# Substitutions in a minibinder against a bacterial thioesterase

Target sequence, a bacterial thioesterase or one domain of it: MEIRPGATAEVALTVTPDRTADVLGNRGVTVLATPFLVGLLEQAAGALIHPHLPPGASTVGTMVEMRHLAPTPVGMTVRARATLLETDGRRYLFAVEAWDEREKVAEGRHERFVIPSLAKFLERATQKIGAAAPPHPPPVRPGPAPREAH

Starting minibinder, 74 residues: DEKIKAEFEVKDGKLIVEIEKNGKVYRREFDAKKVEEVIVANWGNGKALVKLKMNGKWYEIFVNEKDELEMKEI

Backbone model:
């Protein structure tokens, strides 16, 4: 795979009522919901990688770090950009950004990993459906958080 | 050995696709309400990709051998 840092992909969506926070249980909040904006950023990143994958391979997101900077009302278009920062051919790290028609509405980072066999990946994931859950160990971190006063 | 770069812009209800091939710019407008999805990728090695989804179908936009923008269902 020959994708170099600095490669970009851009995608867009128009905000529809079914993509608002209202749909996600935040009644009356008729602006683009953060989860859908995250999805758009991931689609931009995936668009750089997916055309170069061999048959049967895919990618999965492993990290999203994003600030949602401003609301976008129904009827506006949001444009998202992913820029490749670094890769070793399996791990891809992106800068991600988005704008609506007036201003920047998101910035952050996103990481994806190539999964060489989607079939094996899904098989391993579904094997959890019959497995016994392991015991939850106690937290390994030291002591309680600091109290109110010094 | 062609150098291709692409972009899109949404302005005044239109989605404008622009492809630059060896310094020459080719442009096509679409009604933004009819474009369901758009993807533009630039790999920085002289290769680029433009795809649009309209009416549930995917199309590639590219400059053909006659130096014209072509839209082809894929």
């Amino acid at each position: 795979m020959e994708i170099r840092p600095g490669a970009t992909a851009e995608v867009a969506l128009t905000v529809t009522p079914d993509r608002t926070a209202d749909v996600l249980g935040n009644r009356g909040v008729t602006v683009l919901a953060t989860p859908f904006l995250v999805g758009l950023l991931e689609q931009a990143a995936g668009a750089l990688i997916h055309p170069h994958l061999p048959p049967g391979a895919s990618t999965v997101g492993t990290m999203v770090e994003m600030r949602h900077l401003a609301p976008t009302p129904v009827g506006m278009t949001v444009r998202a950009r992913a820029t490749l920062l670094e890769t070793d051919g399996r791990r891809y790290l992106f800068a991600v950004e988005a704008w609506d028609e007036r201003e920047k509405v998101a910035e952050g980072r996103h990481e994806r990993f190539v999964i060489p066999s989607l079939a094996k990946f899904l098989e391993r994931a579904t094997q959890k459906i019959g497995a016994a859950a392991p015991p939850h160990p106690p937290p390994v971190r030291p002591g309680p958080a600091p109290r109110e006063a010094h | 050995d062609e150098k291709i770069k692409a972009e899109f812009e949404v302005k005044d209800g239109k989605l404008i696709v622009e492809i630059e091939k060896n310094g020459k710019v080719y442009r096509r407008e679409f009604d933004a309400k009819k474009v369901e999805e758009v993807i533009v990728a630039n790999w920085g090695n002289g290769k680029a990709l433009v795809k649009l989804k309209m009416n549930g179908k995917w199309y590639e936009i590219f400059v053909n051998e006659k130096d014209e923008l072509e839209m082809k269902e894929i």

The site combined an exposed target strand, running from Gly6 to Thr14, with a neighbouring helix and the target's N-terminal loop. In the starting model, the binder's fourth strand paired with that strand through backbone hydrogen bonds, from binder Val40 to target Glu10 and from binder Asn42 to target Thr8. Binder Trp43 reached the helix, while binder Phe8 lay across the target strand toward Arg79.

All structures and changes in binding were computed, not measured. Each mutant was built on the best design so far, the incumbent, and compared with it.

## 1. I39L

Binder Ile39, on the pairing strand, only grazed target Glu10, Val11 and Ala47. The thing to know about I39L is that it greatly weakened the predicted interaction, so the starting design stayed.

Leucine packed against target Val11 and Ala47, and binder Val38 gained a backbone hydrogen bond to target Ala12, while binder Phe8 lost target Val11. These mostly favourable-looking changes did not explain the drop.

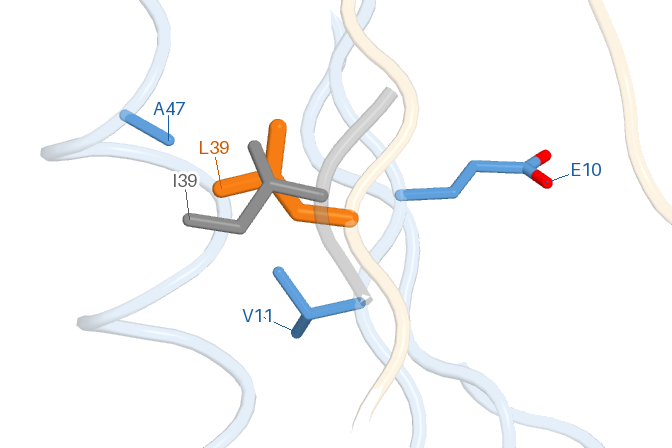
I39L beside target Glu10, Val11 and Ala47, with the old side chain gray, the new one orange and the target's residues blue. In every panel, a dashed line is a polar contact in that particular model; the text goes by what most predictions agree on, which may be fewer bonds.

## 2. A32Y, G44P and N45E

Binder Ala32, Gly44 and Asn45 sat in loops, with no steady contact with the target. The predicted consequence of A32Y, G44P and N45E was strengthened binding, and this mutant became the incumbent.

Tyr32 hydrogen-bonded to target Thr14, Pro44 rested on target Gly6 and Ala7, and Glu45 lay against target Met1. Binder Trp43 gained target Ala7 but lost target Ile3 and its hydrogen bond to target His52. Extending the interface at both ends of the strand probably helped, though no single substitution could be credited.

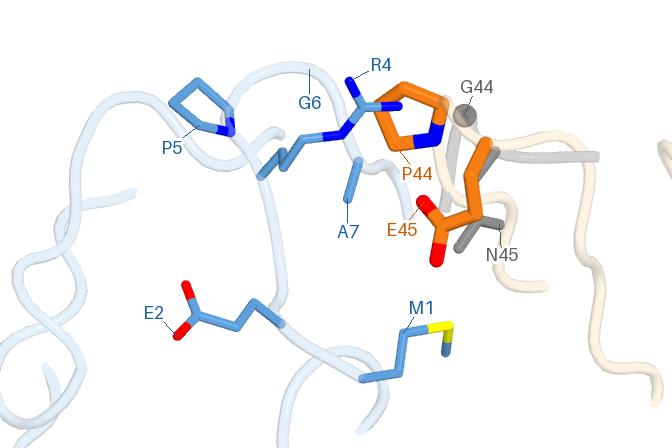
G44P and N45E near target Met1, Arg4, Gly6 and Ala7.

## 3. L49E

Binder Leu49, on the fifth strand, made glancing contact with target Pro51. In summary, the predicted direction of binding for L49E was downward, and the incumbent was kept.

Glutamate did pack against target Pro51. A proline ring offers a carboxylate no hydrogen-bond donor, so the charge may have lost water contact without compensation.

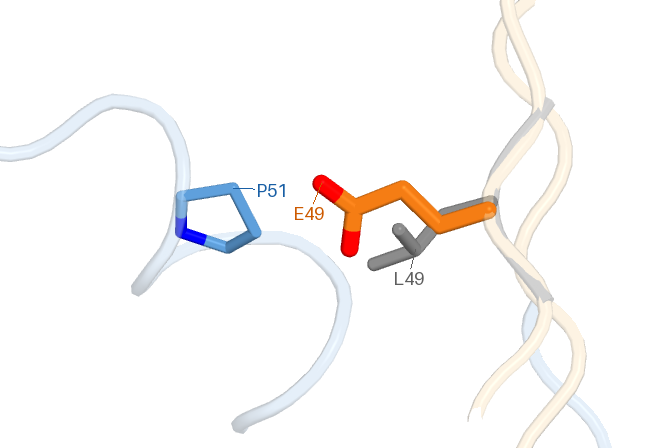
L49E beside target Pro51.

## 4. F8L and I39A

Binder Phe8 covered target Glu10, Val11, Ala12 and Arg79 and formed a backbone-mediated hydrogen bond with that arginine. Binder Ile39 rested on target Val11. Applied to the incumbent, F8L and I39A were predicted to disfavor binding strongly, and were dropped.

No reliable bound structure emerged. Both substitutions shrank hydrophobic side chains near target Val11, which plausibly left too little packing there, but their effects could not be separated.

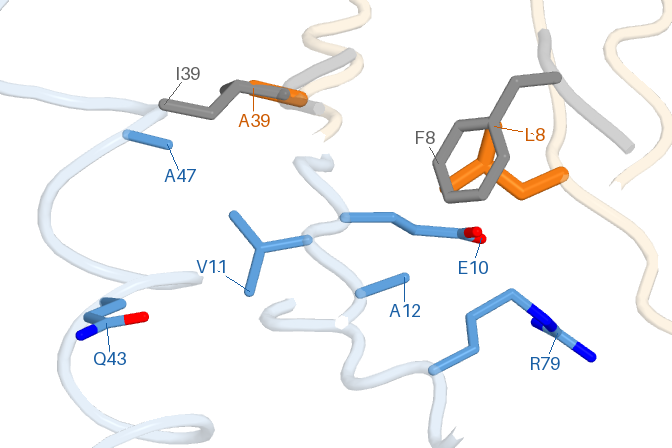
F8L and I39A near target Glu10, Val11, Ala12, Ala47 and Arg79.

## 5. I39Y and W43L

Binder Ile39 touched target Val11. Binder Trp43 nestled among target Ala7, Leu48, Pro51 and His52, and hydrogen-bonded to the Leu48 backbone. On a quick pass, I39Y with W43L seemed to hurt predicted binding badly, and the incumbent stood.

The binder could not be placed with confidence. Leucine lacks tryptophan's broad ring and side-chain hydrogen-bond donor, and tyrosine may have been too bulky at position 39. Either could have been responsible.

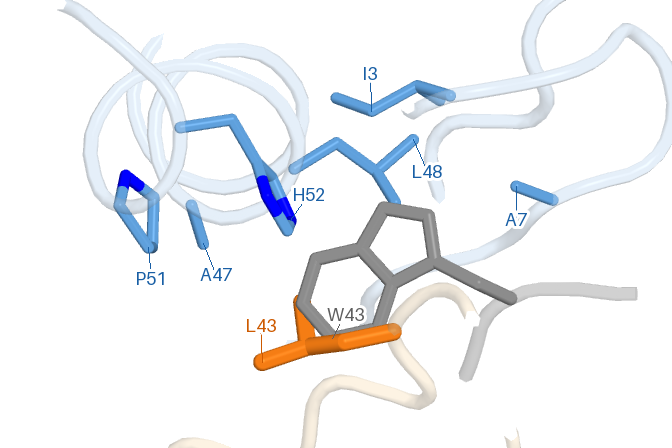
W43L near target Ala7, Leu48, Pro51 and His52.

## 6. I39M, V40Y and N42H

Binder Ile39 lay on target Val11, while binder Val40 and Asn42 paired through their backbones with target Glu10 and Thr8. I39M, V40Y and N42H were flagged as probably far looser than the incumbent in the prediction, and were discarded.

The position of the binder was too uncertain to assign contacts. Backbone hydrogen bonds need no particular side chain, but these substitutions may have crowded or distorted the strand that supplied them.

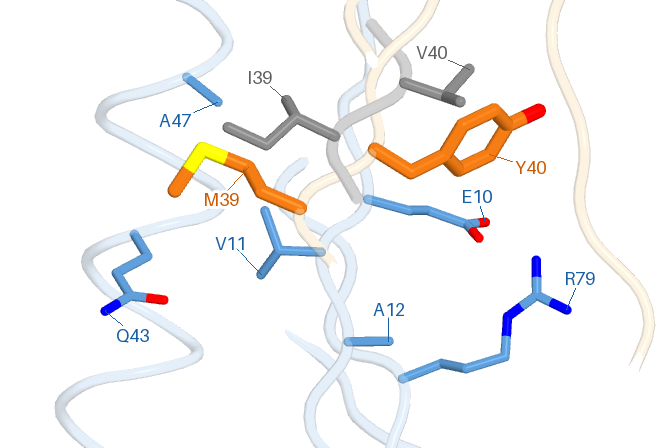
I39M and V40Y near target Glu10, Val11, Ala12 and Arg79.

## 7. A41L

Binder Ala41, midway along the pairing strand, sat against target Ala9. The main point about A41L is that it left the predicted interaction about the same, so it was not adopted.

Leucine kept target Ala9 and reached target Leu48, while binder Val10 and Ile39 settled onto target Thr77 and Ala47, respectively. However, binder Trp43 lost target Ala7 and traded its hydrogen bond with the target Leu48 backbone for one with target His52. Binder Phe8 lost its hydrogen bond to target Arg79. The gains and losses apparently cancelled.

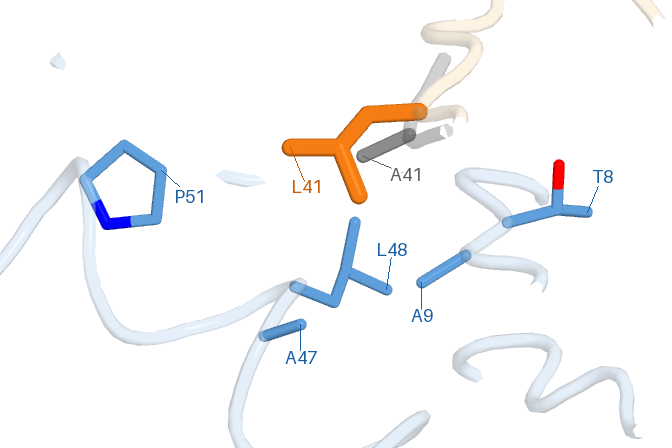
A41L near target Ala9, Ala47 and Leu48.

## 8. E37M

Binder Glu37, early in the pairing strand, hydrogen-bonded to Gln43 on the target helix. E37M had the predicted consequence of strengthening binding, and it entered the incumbent.

Methionine gave up the hydrogen bond and packed against target Val11 and Gln43. Binder Tyr32 gained a hydrogen bond to target Thr77, and binder Phe8 lost target Val11. A flexible nonpolar chain probably suited this partly hydrophobic spot between strand and helix better than a charge did.

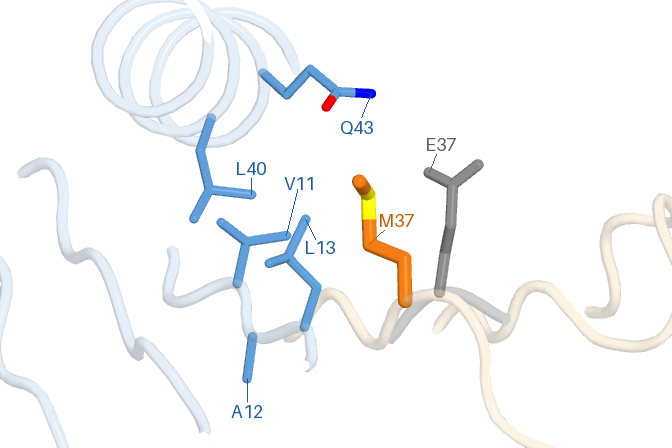
E37M near target Val11, Leu13, Leu40 and Gln43.

## 9. A41I and P44A

Binder Ala41 touched target Ala9, and binder Pro44 covered target Gly6 and Ala7. For A41I with P44A, the direction of predicted binding was sharply downward, and neither was kept.

Ile41 contacted target Ala9, Ala47 and Leu48, while Ala44 shifted to target Arg4. Binder Phe8 replaced binder Met37 on target Val11, and binder Trp43 lost target Ala7. Since leucine had been tolerated at position 41, size alone was an unlikely cause. Isoleucine's branch next to the backbone may have fitted poorly, or the proline may have been missed.

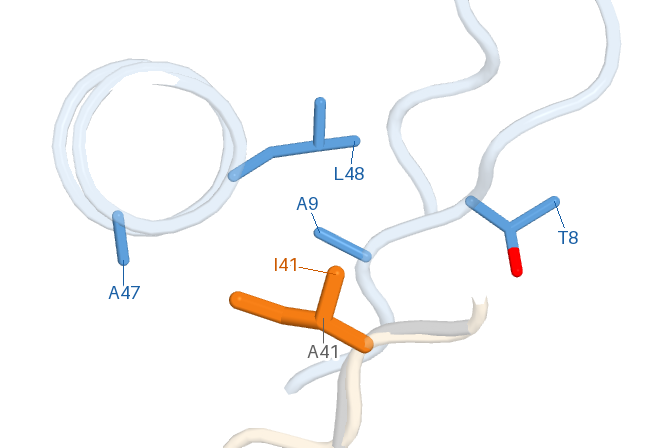
A41I near target Ala9, Ala47 and Leu48.

## 10. A41T and N42L

Binder Ala41 lay against target Ala9, and the backbone of binder Asn42 paired with target Thr8. Applied to the incumbent, A41T and N42L heavily disfavored modelled binding, and were set aside.

Thr41 packed on target Ala9 and Leu48, and Leu42 kept the backbone bond, so the contacts offered no clear explanation. Threonine branches as isoleucine does and brings a hydroxyl into nonpolar surroundings, but N42L could equally have been the cause.

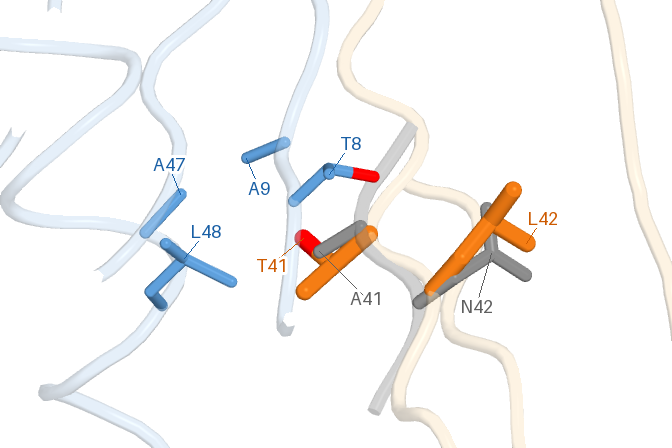
A41T and N42L near target Thr8, Ala9 and Leu48.

## 11. F8T and V38Y

Binder Phe8 lay over target Glu10, Ala12 and Arg79, with its hydrogen bond to the arginine. Binder Val38 both packed against target Ala12 and paired with its backbone. At a glance, F8T with V38Y seemed to hurt computed binding, and the incumbent remained.

Tyr38 preserved the valine's contacts, and binder Glu45 gained a salt bridge to target Arg4, but Thr8 merely brushed target Glu10. The missing aromatic surface was the likelier cause, although F8T was not tested alone.

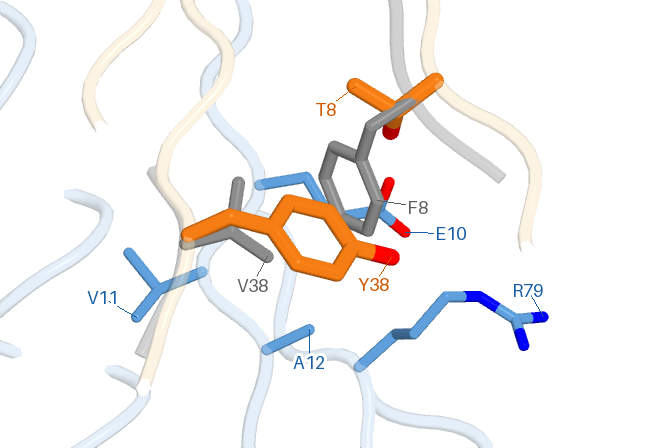
V38Y and F8T near target Glu10, Val11, Ala12 and Arg79.

## 12. Y32L, P44G and L49M

Binder Tyr32 packed against and hydrogen-bonded to target Thr77, binder Pro44 covered target Gly6 and Ala7, and binder Leu49 grazed target Pro51. Y32L, P44G and L49M were flagged as probably indistinguishable from the incumbent in predicted binding, and were not carried forward.

Leu32 only skimmed target Thr14 and Thr77, Gly44 had no steady partner, and Met49 skimmed target Ala47 and Pro51. New contacts may have compensated: binder Val10 packed on target Thr77, binder Glu45 formed a salt bridge with target Arg4, and binder Trp43 exchanged target Ala7 for Ile3. Neither Tyr32 nor Pro44 appeared indispensable.

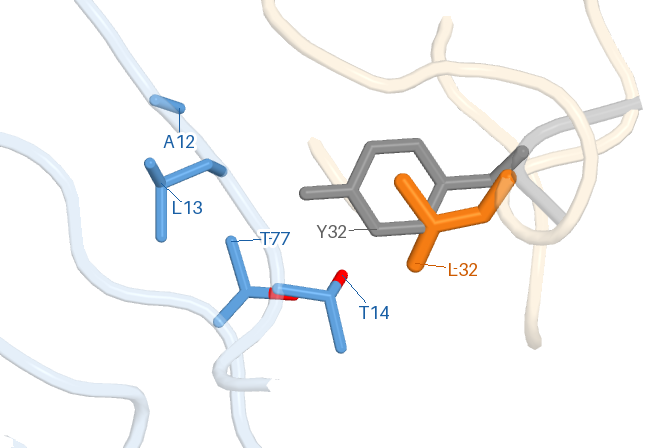
Y32L near target Ala12, Thr14 and Thr77.

## 13. Y32R and P44K

Binder Tyr32 held target Thr77 by packing and a hydrogen bond, and binder Pro44 rested on target Gly6 and Ala7. What mattered about Y32R with P44K was that it weakened the predicted interaction, leaving the incumbent in place.

Arg32 retained a hydrogen bond to target Thr77 without the packing, and Lys44 lay against target Arg4 and Gly6. Because uncharged replacements had been tolerated in the previous mutant, added positive charge was a plausible culprit, especially beside target Arg4.

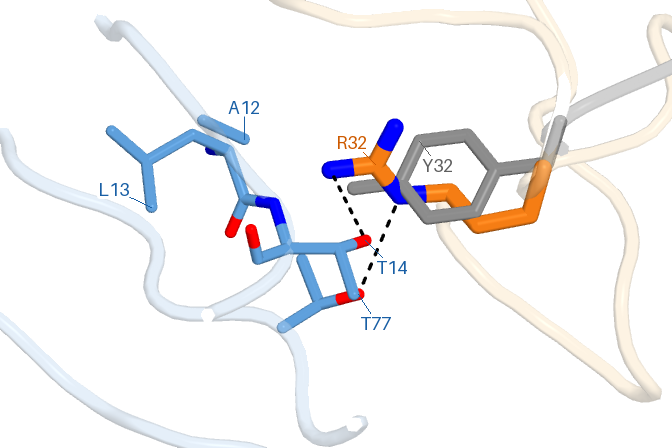
Y32R near target Ala12, Thr14 and Thr77.

## 14. E9D and W43K

Binder Glu9, on the first strand, scarcely reached target Arg79. Binder Trp43 contacted target Ala7, Leu48, Pro51 and His52, with a hydrogen bond to the Leu48 backbone. The computed consequence of E9D and W43K was greatly weakened binding, and both were dropped.

Asp9 was as marginal as the glutamate. Lys43 packed against and hydrogen-bonded to target His52 but lost the other partners. A slender, charged chain was probably a poor filler for this largely nonpolar patch.

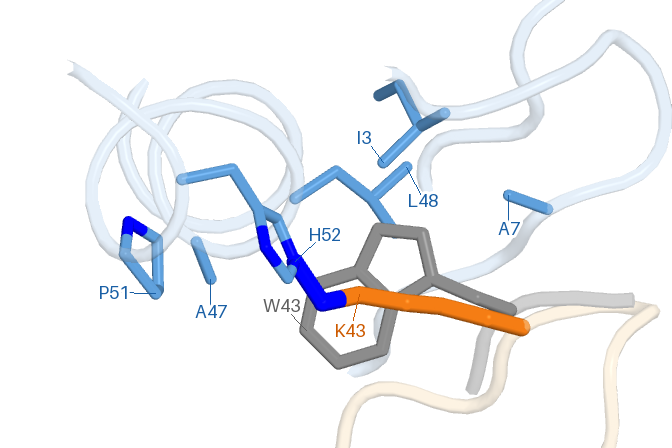
W43K near target Ala7, Leu48, Pro51 and His52.

## 15. V10I and I39L

Binder Val10, on the first strand, lightly touched target Thr77, and binder Ile39 packed on target Val11. In summary, predicted binding moved upward with V10I and I39L, and this mutant became the incumbent.

Ile10 grazed target Ala12 and Thr77, while Leu39 bridged target Val11 and Ala47. Leucine had made the same contacts in mutant 1, where it fared very poorly, so the contacts did not explain the reversal. V10I or the substitutions adopted in between may have made the difference.

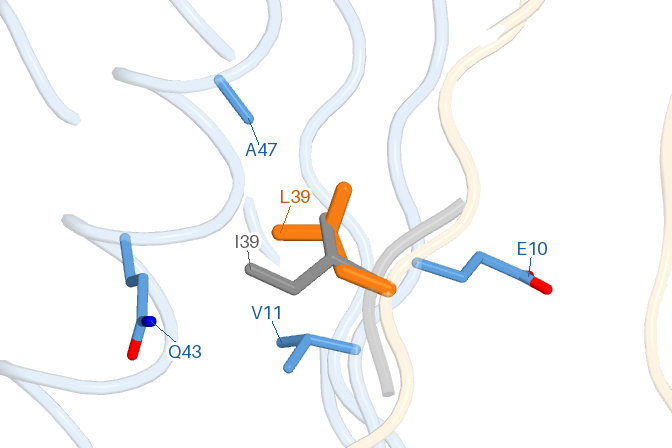
I39L near target Val11, Gln43 and Ala47.

## 16. W43V

Binder Trp43 spanned target Ala7, Leu48, Pro51 and His52 and hydrogen-bonded to the Leu48 backbone. Applied to the incumbent, W43V was computed to disfavor binding strongly, and it was not kept.

Valine reached only target Ile3 and Ala7, leaving the helix uncovered. Binder Met37 also lost target Val11 and Leu40, and binder Glu45 lost target Met1. This lone substitution tied the decline to position 43, and the distant losses suggested that tryptophan helped seat the whole strand.

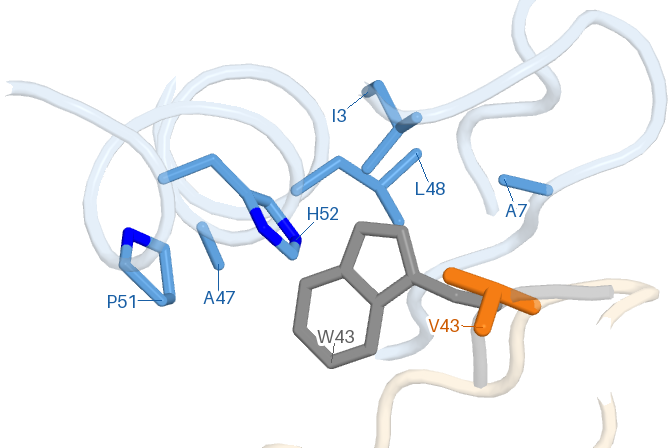
W43V near target Ile3, Ala7, Leu48, Pro51 and His52.

## 17. W43T and E45N

Binder Trp43 linked target Ala7 to the helix at Leu48, Pro51 and His52, and binder Glu45 lay against target Met1. On a quick pass, W43T with E45N seemed to hurt predicted binding severely, and the incumbent held.

Thr43 kept only target Ala7, and Asn45 just brushed target Glu2. Given the valine result, losing the large ring was probably enough, though E45N may have contributed.

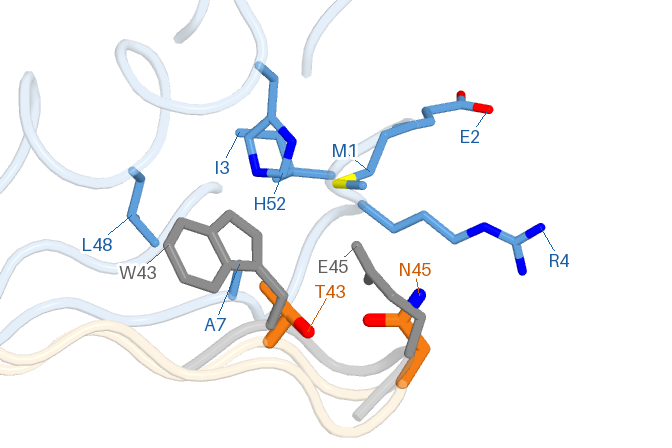
W43T and E45N near target Met1, Glu2, Ala7, Leu48 and His52.

## 18. I4V, Y26F and L39I

Binder Ile4 and Tyr26, on the first and third strands, had no steady target contacts, while binder Leu39 touched target Val11 and Ala47. I4V, Y26F and L39I were flagged as probably level with the incumbent in predicted binding, and were not adopted.

Val4 and Phe26 also made no steady contacts. Ile39 kept target Val11 but not Ala47, and binder Met37 lost target Leu40. The tie suggested that leucine had no clear advantage over isoleucine here, which cautioned against crediting I39L alone for mutant 15.

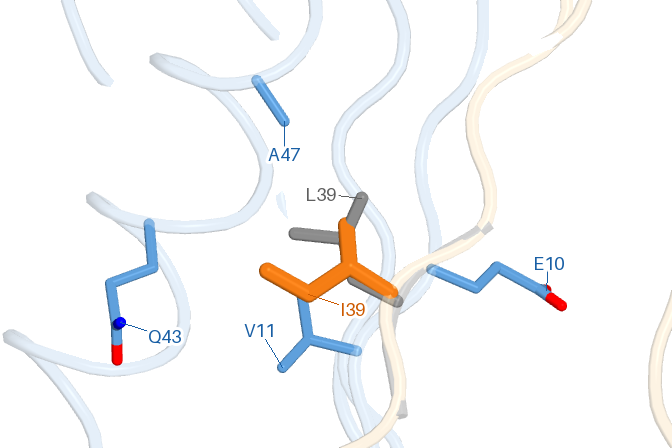
L39I near target Val11, Gln43 and Ala47.

## The final design

The best design overall was mutant 15: DEKIKAEFEIKDGKLIVEIEKNGKVYRREFDYKKVEMVLVANWPEGKALVKLKMNGKWYEIFVNEKDELEMKEI

It carried V10I, A32Y, E37M, I39L, G44P and N45E. Its predicted binding was far better than that of the starting design, and its interface was modelled with confidence.

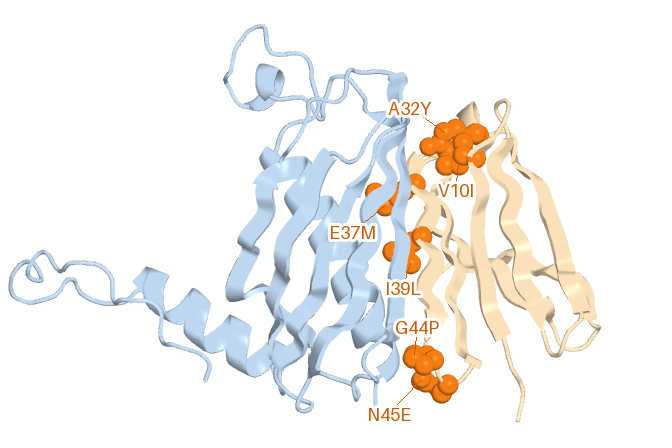
The whole final complex, with the target pale blue, the binder pale orange and the side chains that differ from the start as orange spheres.

## What this target wants

The predictions favored a binder strand that paired the backbones of positions 38, 40 and 42 with target Ala12, Glu10 and Thr8. They also favored tryptophan at binder position 43, covering target Ala7, Leu48, Pro51 and His52. Every mutant that replaced it fared far worse.

Between the target's strand and helix, nonpolar side chains were preferred: methionine at binder position 37, isoleucine or (depending on the background) leucine at 39, and alanine at 41, where leucine was tolerated. Binder Phe8 appeared worth keeping over target Ala12 and Arg79. At the edges, binder Tyr32, Pro44 and Glu45 helped as a group, although the first two proved replaceable in one combination.

The predictions most clearly disfavored shrinking binder Trp43, and also disfavored glutamate at binder position 49. On weaker evidence, from combined substitutions, they argued against a smaller residue at binder position 8, isoleucine or threonine at 41, bulkier side chains at 40 and 42, and positive charges at 32 and 44.